The target is lipoyl synthase from Pseudomonadota.

Target sequence: MVADLLQKFKQMMPHIPTKSGLMLGLGETDEEVIEVMKRMREHDIDMLTLGQYLQPSRSHLPVQRFVHPDTFAWFAEEGYKMGFKNVASGPLVRSSYHADEQAKLVKAELMSS

Starting binder sequence: HPEEITLTLLYDLEFEAGSPAAIEAGARLLRSLNDPYIERRGFDDNVEVRVERLRGDVHRARLTAVQRRPLN

The predicted pose of the binder on its target:
Amino acid sequence: MVADLLQKFKQMMPHIPTKSGLMLGLGETDEEVIEVMKRMREHDIDMLTLGQYLQPSRSHLPVQRFVHPDTFAWFAEEGYKMGFKNVASGPLVRSSYHADEQAKLVKAELMSS
Amino acid sequence: HPEEITLTLLYDLEFEAGSPAAIEAGARLLRSLNDPYIERRGFDDNVEVRVERLRGDVHRARLTAVQRRPLN
């Protein structure tokens, strides 16, 4: 009885997220990225993508920095040390995602009003 | 006076959630992971978290910045 109830409560608890993505170059520092990655691990996020933010149009946030490929590689090394099971980190990671997602976000904004 | 509104994706989180409370917890988690970013970039009043269901119990929360610019 009690064990079954606890199991049901665990099933009602928030799921441990499995995957998260972060776009870099929006003004964050390398230290802030490391801090967020540690917080992700504290919440059992196992999979991480780090990509370079590219401005889709002049009406979007400007790129504040272009992160060096070596820095992306270093983030991946640090991520594996923290216990991420998969880290995709690089300037070209999800490059098509950026353009597609920006177009979807603009369209969704128009439809939600 | 008129403003142009844009959305810029900052962050996402893909997770399993079997209840509305679990969905909300995933959205709150995403928001809390961004707090240092948001406070330091002036986004803290102008962010949106939206959750969509991808398939089954798999959901994706997206945190976007809302940027407002005056049209001259």
């Amino acid at each position: 009885m009690v064990a079954d109830l606890l199991q049901k409560f665990k099933q009602m608890m928030p799921h441990i997220p499995t995957k998260s993505g972060l776009m870099l170059g929006l003004g964050e520092t390398d230290e802030e990225v490391i801090e967020v990655m540690k917080r992700m691990r504290e919440h059992d996020i196992d999979m991480l993508t780090l990509g370079q933010y590219l401005q889709p149009s002049r009406s979007h946030l400007p790129v504040q920095r272009f992160v060096h490929p070596d820095t992306f590689a270093w983030f991946a090394e640090e991520g594996y040390k923290m216990g991420f099971k998969n880290v995709a980190s690089g300037p070209l990671v999800r490059s098509s995602y950026h353009a597609d997602e920006q177009a979807k976000l603009v369209k969704a904004e128009l439809m939600s009003s | 006076h008129p403003e142009e509104i844009t959305l810029t994706l900052l962050y996402d989180l893909e997770f399993e959630a079997g209840s509305p409370a679990a969905i909300e917890a995933g959205a709150r988690l995403l928001r809390s992971l961004n707090d240092p970013y948001i406070e330091r970039r002036g986004f803290d009043d102008n962010v949106e978290v939206r959750v969509e269901r991808l398939r089954g119990d798999v959901h994706r929360a997206r945190l976007t910045a809302v940027q407002r610019r005056p049209l001259n």

All structures and changes in binding described here are computed predictions, not measurements.

Q: Binder Y37, in the helix, rests against target E28, while binder T64, in the third strand, has no lasting target contact. What does Y37I+T64Y do?

A: It gives a large predicted gain and becomes the template, the design on which further substitutions are made. The pose shifts, and I37 touches target V36 as well as E28. Binder Y64 stays out of contact, so a compact hydrophobe meeting a valine is the likelier explanation, though neither substitution is tested alone.

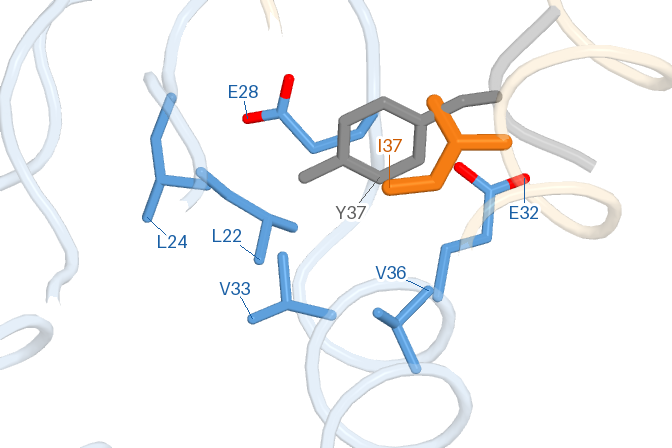
Y37I near target E28 and V36, with the old side chain gray, the new one orange and target residues blue. In every panel, a dashed line is a polar contact in that particular model; some don't hold up in repeat predictions, and the text doesn't count them.

Q: Binder T8, in the first strand, touches target Y53 and L61 and hydrogen-bonds to the L61 backbone. Binder I37 meets target E28 and V36. How does T8N+I37N fare?

A: This mutant scores below the template. N8 keeps the hydrogen bond but trades target Y53 for H60, and N37 only grazes target E32 and V36. Both amides probably offer too little nonpolar surface.

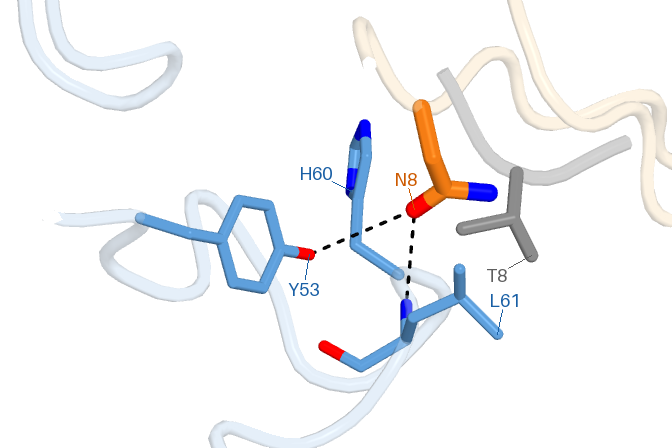
T8N beside target Y53, H60 and L61.

Q: Binder E14 pairs its strand backbone with target T18 and K19, and binder P36, in the helix, lies against target E35, V36 and R39. What about E14S+P36Y?

A: It is predicted to bind much worse. No reliable pose emerges, so contacts cannot explain the result.

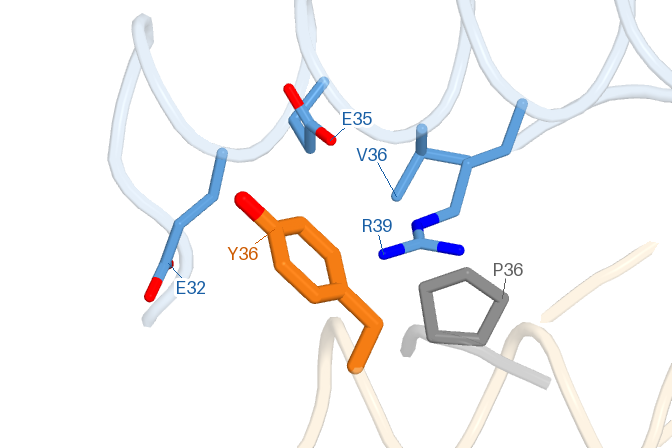
P36Y with target E32, E35, V36 and R39.

Q: T8I+R40M alters the threonine next to target Y53 and L61, and a helix arginine that forms a salt bridge with target E32. What happens?

A: Predicted affinity decreases sharply. I8 keeps its neighbors but has no hydroxyl to bond with the target L61 backbone, and uncharged M40 loses steady contact. Removing polar anchors from both strand and helix may be the cause.

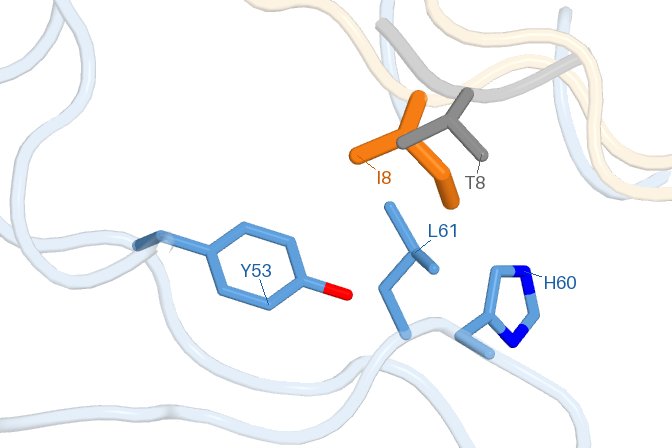
T8I among target Y53, H60 and L61.

Q: Binder Y11, in the first strand, leans on target L22, and binder A17, in a loop, brushes target H15. How does Y11Q+A17L compare?

A: It scores far below the template. Q11 still meets target L22 and adds a hydrogen bond to target S20, while L17 finds no stable partner. The binder shifts and its T6 and L7 let go of target H60, suggesting a less well seated strand.

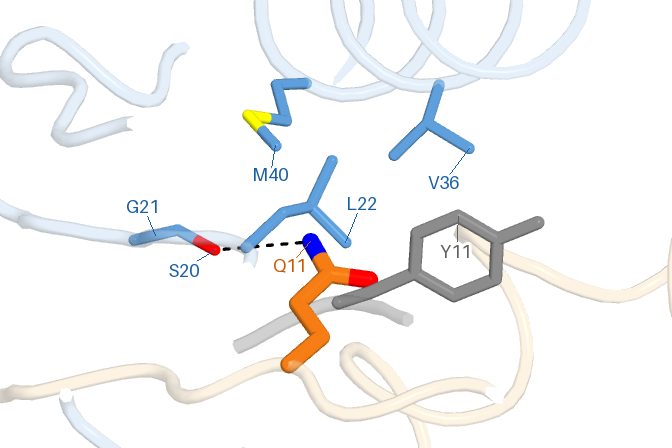
Y11Q near target S20, G21 and L22, with the old binder overlaid on the new pose.

Q: A17N+R40K replaces the alanine near target H15 and the arginine paired with target E32. What is the effect?

A: There is a large predicted loss. K40 preserves the salt bridge, N17 skims target F9, and in the shifted pose binder L33 leaves target H43. Charge alone may not replace arginine's reach and hydrogen bonding, but the loop substitution could also be responsible.

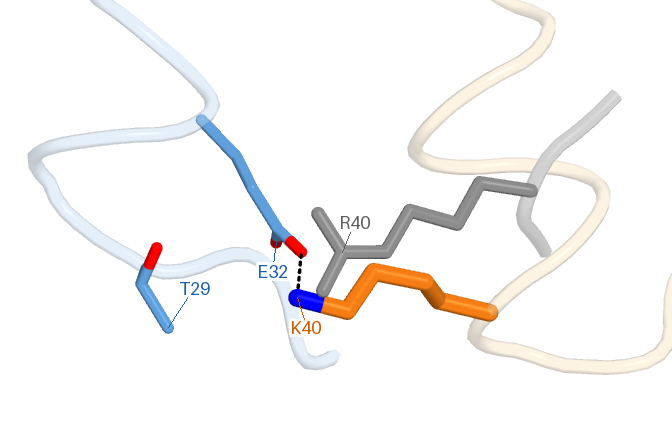
R40K beside target T29 and E32.

Q: Binder T8 sits by target Y53 and L61, and binder I37 by target E28 and V36. Where does T8V+I37K land?

A: It is predicted to bind worse. V8 adds contact with target L26 and H60 but gives up the hydrogen bond, and K37 only just reaches target E32 and E35. Despite those nearby acids, lysine seems a poor exchange for hydrophobic contact with target V36.

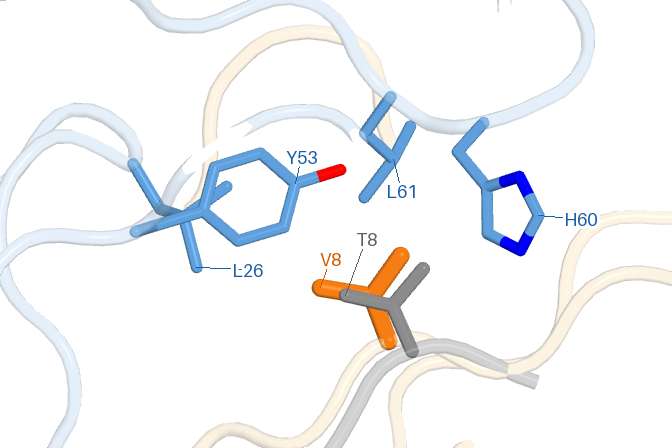
T8V with target L26, Y53, H60 and L61.

Q: What if T8Y+R40S replaces the threonine bonded to target L61 and the arginine bridging to target E32?

A: Predicted affinity decreases greatly. Y8 retains a bond to the target L61 backbone and reaches target A103, while S40 holds target E32 by a hydrogen bond only. Binder T6 and L7 lose target H60, so displacement by the ring may compound the missing salt bridge.

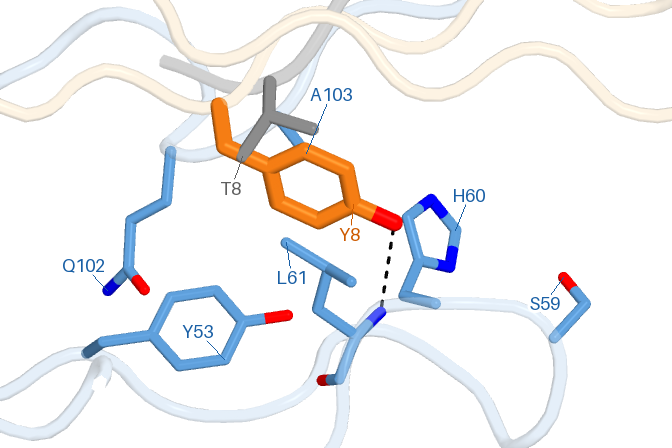
T8Y near target Y53, H60, L61 and A103.

Q: T8W+P36R changes the residue facing target Y53 and L61, and the proline against target E35, V36 and R39. How does it score?

A: Far below the template. W8 touches target L26 and L61 without the hydrogen bond, and R36 exchanges the proline's packing for a salt bridge to target E35. Other contacts along strand and helix disappear, suggesting that the larger side chains push the binder out of position.

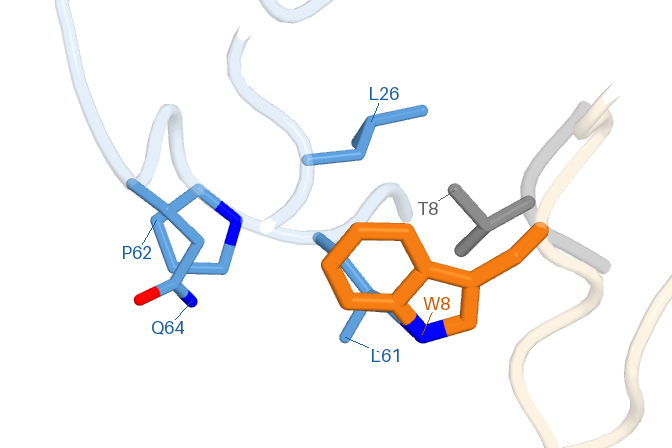
T8W near target L26, L61 and P62, with the old binder overlaid on the new pose.

Q: Binder Y11 contacts target L22, and binder L33, in the helix, nestles against target R39, M40 and H43. What comes of Y11I+L33Y?

A: The mutant is predicted to bind far worse. I11 keeps target L22, while Y33 swaps target H43 for I45, and binder S32 loses its backbone hydrogen bond to target R39. Tyrosine may fit this spot less well than leucine, though the effects cannot be separated.

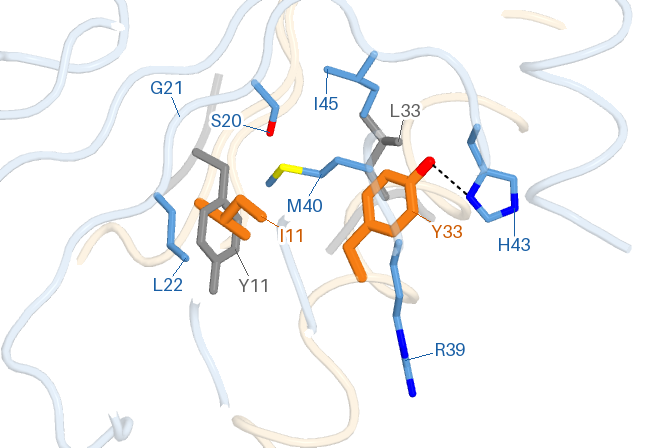
Y11I+L33Y with target L22, R39, M40, H43 and I45.

Q: In the binder's first strand, D12 hydrogen-bonds with target S20 and G21, and L13 rests on target P17 and I45. What does D12I+L13W bring?

A: A large predicted loss. I12 keeps backbone pairing with target G21 and touches target Y97, but the aspartate's other hydrogen bonds vanish. W13 abandons the leucine's partners and merely grazes target K19 and S20, perhaps because it is too big for that site.

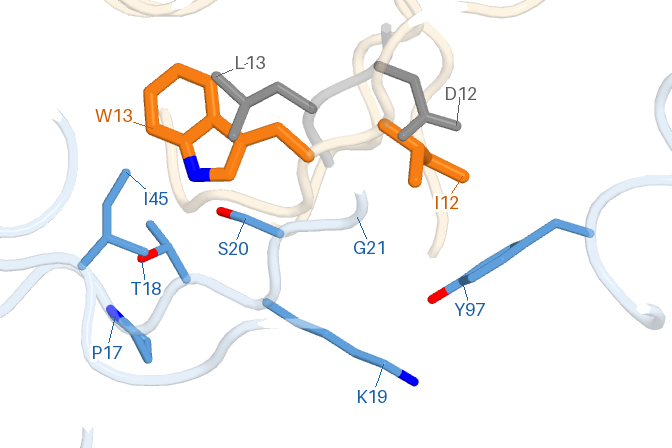
D12I+L13W beside target P17, S20, G21, I45 and Y97.

Q: Binder E14 runs along target T18 and K19, and binder L33 meets target R39, M40 and H43. How does E14D+L33S do?

A: Predicted affinity decreases steeply. D14 retains only backbone pairing with target K19, and S33 makes faint contact with the target helix. Stripping away leucine's hydrophobic surface is a plausible cause, though this mutant does not isolate it.

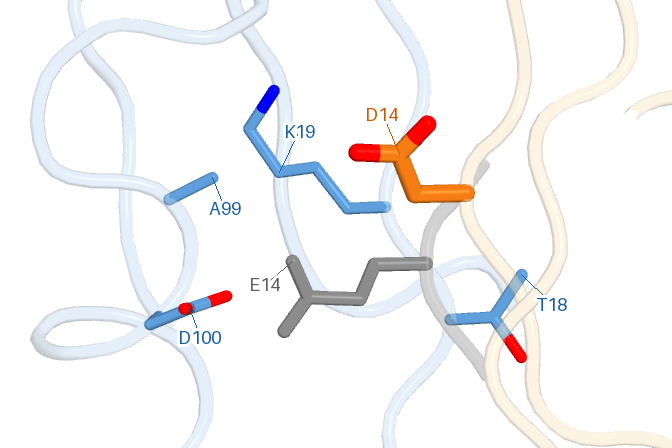
E14D near target T18 and K19.

Q: D12K+R40A replaces the aspartate bonded to target S20 and G21, and the arginine paired with target E32. What follows?

A: The mutant scores far below the template. K12 keeps its backbone bonds and reaches target Y97, but loses the side-chain bond to target G21. A40 hardly meets target E32. Either missing polar interaction could contribute.

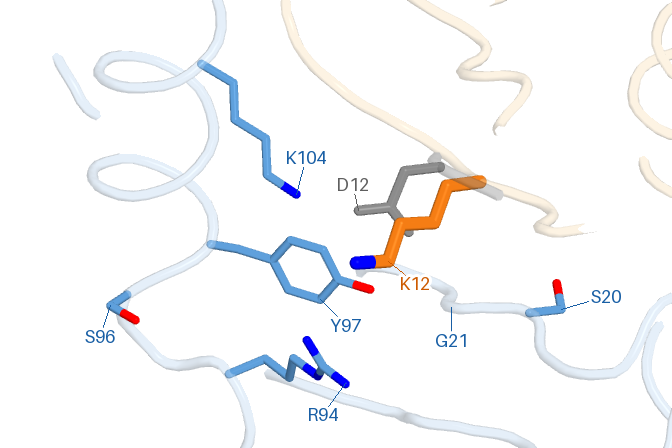
D12K with target S20, G21 and Y97.

Q: Binder D12 bonds to target S20 and G21, and farther along the strand binder E16 bonds through its backbone to target H15. What about D12N+E16L?

A: It is predicted to bind much worse. N12 reproduces the aspartate's hydrogen bonds, and L16 settles against target F9 and I16 as the pose shifts. These contacts do not explain so large a loss.

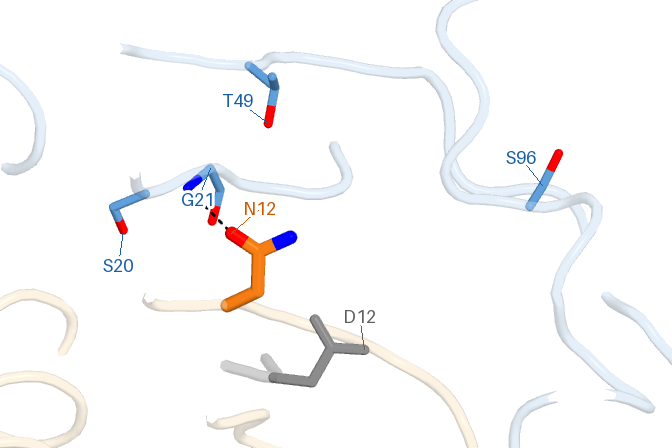
D12N near target S20, G21, T49 and S96.

Q: Binder Y11 touches target L22. Binder R41, in the helix, bonds to the target G27 backbone, lies against target E28 and forms a salt bridge with target E32. How does Y11S+R41Q fare?

A: Predicted affinity increases, and this mutant becomes the template, keeping Y37I+T64Y. S11 hydrogen-bonds to the target G21 backbone, while Q41 keeps the bond to target G27 without the salt bridge. Binder I37 now reaches target L22, and binder E16 pairs with the target I16 backbone. Serine, smaller than the glutamine and isoleucine tried here, may let the binder settle closer, but each came with a different second substitution.

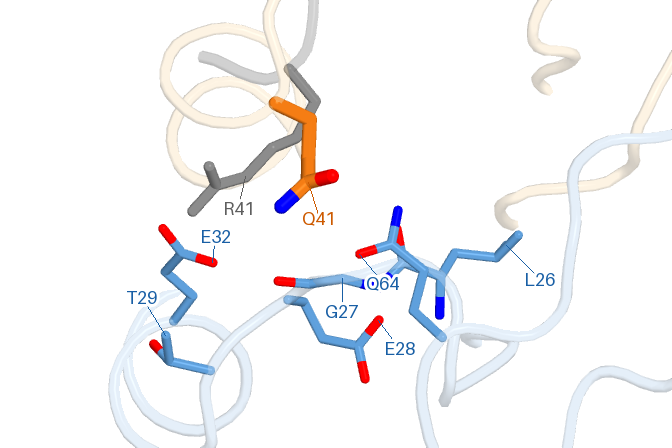
R41Q beside target G27, E28 and E32.

Q: Binder L54, in the second strand, has no regular target partner, while binder Q67, in the third, touches target L61 and bonds to its backbone. What does L54E+Q67V do?

A: It scores about level with the template, which is retained. E54 stays out of contact, and V67 touches target L61 without the bond. New contacts elsewhere, including backbone pairing of binder E3 with target K107, may offset bonds lost around target H60 and L61.

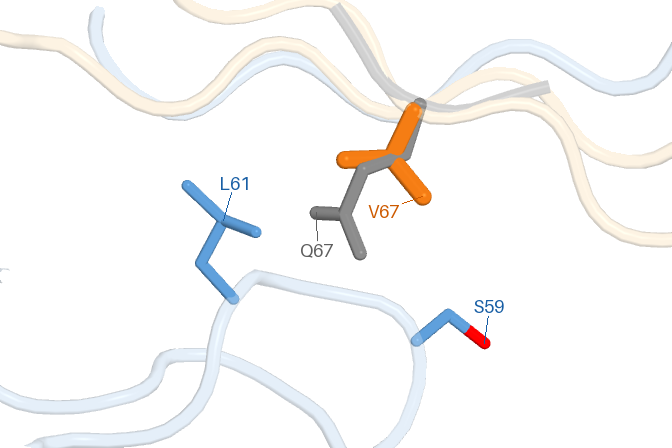
Q67V near target S59 and L61, with the old binder overlaid on the new pose.

Q: Binder F43, in a loop, lies on target L61, and binder R60, in the third strand, hydrogen-bonds to target S96. How does F43W+R60M compare?

A: Predicted binding is essentially unchanged, and the template stays. W43 still meets target L61, while M60 has no steady partner. Either aromatic ring apparently serves, and the bond to target S96 seems to add little.

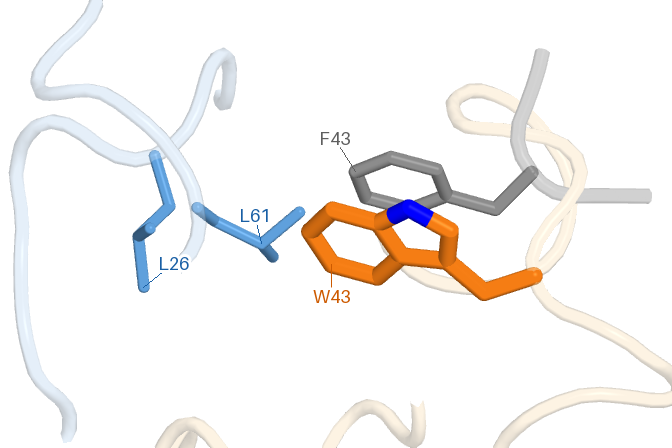
F43W with target L26 and L61.

Q: Binder E14 pairs with target T18 and K19, while binder G18, in a loop, makes no lasting contact. What results from E14D+G18N?

A: There is no clear predicted gain or loss, and neither substitution is kept. D14 maintains backbone pairing with target K19, and N18 remains out of contact. That pairing may matter more than side-chain length, which points to L33S as the likelier source of the loss in E14D+L33S, although the template differed.

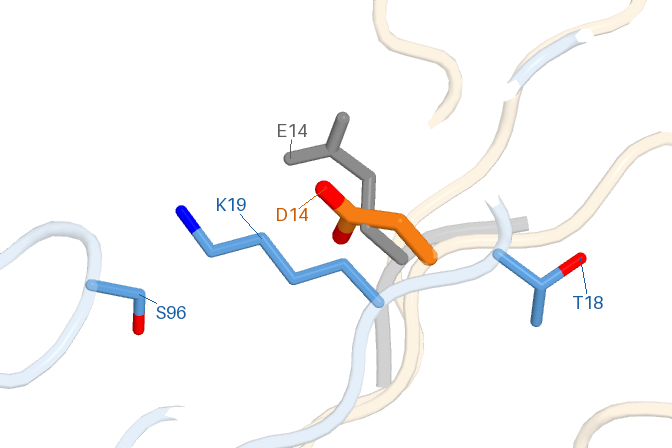
E14D beside target T18, K19 and S96.

The best design overall carries Y11S+Y37I+R41Q+T64Y and is predicted to bind far better than the start.

Final binder sequence: HPEEITLTLLSDLEFEAGSPAAIEAGARLLRSLNDPIIERQGFDDNVEVRVERLRGDVHRARLYAVQRRPLN

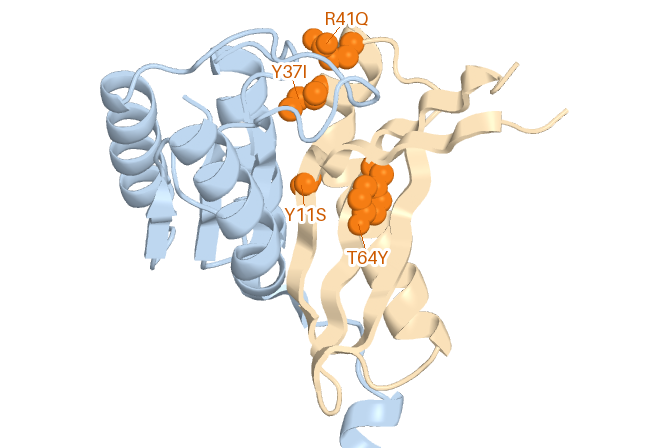
The final complex, with the target pale blue, the binder pale orange and side chains that differ from the start as orange spheres.

The predictions favor a binder whose first strand pairs its backbone with the target, through binder positions 10, 12, 14 and 16 against the target stretch from I16 to M23. Because substitutions came in pairs, individual side-chain preferences are inferences. Along this binder strand, they are threonine at 8, combining packing with a bond to the target L61 backbone, serine at 11 and aspartate at 12 for bonds to target G21, and leucine at 13 against target I45. Either acidic residue appears acceptable at 14.

On the binder helix, the predictions favor compact nonpolar residues: L33 against target R39 and M40, P36 against target E35 and R39, and I37 against target L22 and V36. Beside them, binder R40 supplies the salt bridge to target E32, and binder Q41, favored together with S11, bonds to target G27. Binder position 43 accepts phenylalanine or tryptophan against target L61, and positions 18, 54, 60 and 67 appear tolerant of the changes tried.

The predictions argue against large aromatics at binder positions 8, 13, 33 and 36, polar or charged residues at 33 and 37, and replacing binder T8, D12 or R40, even with a close chemical relative.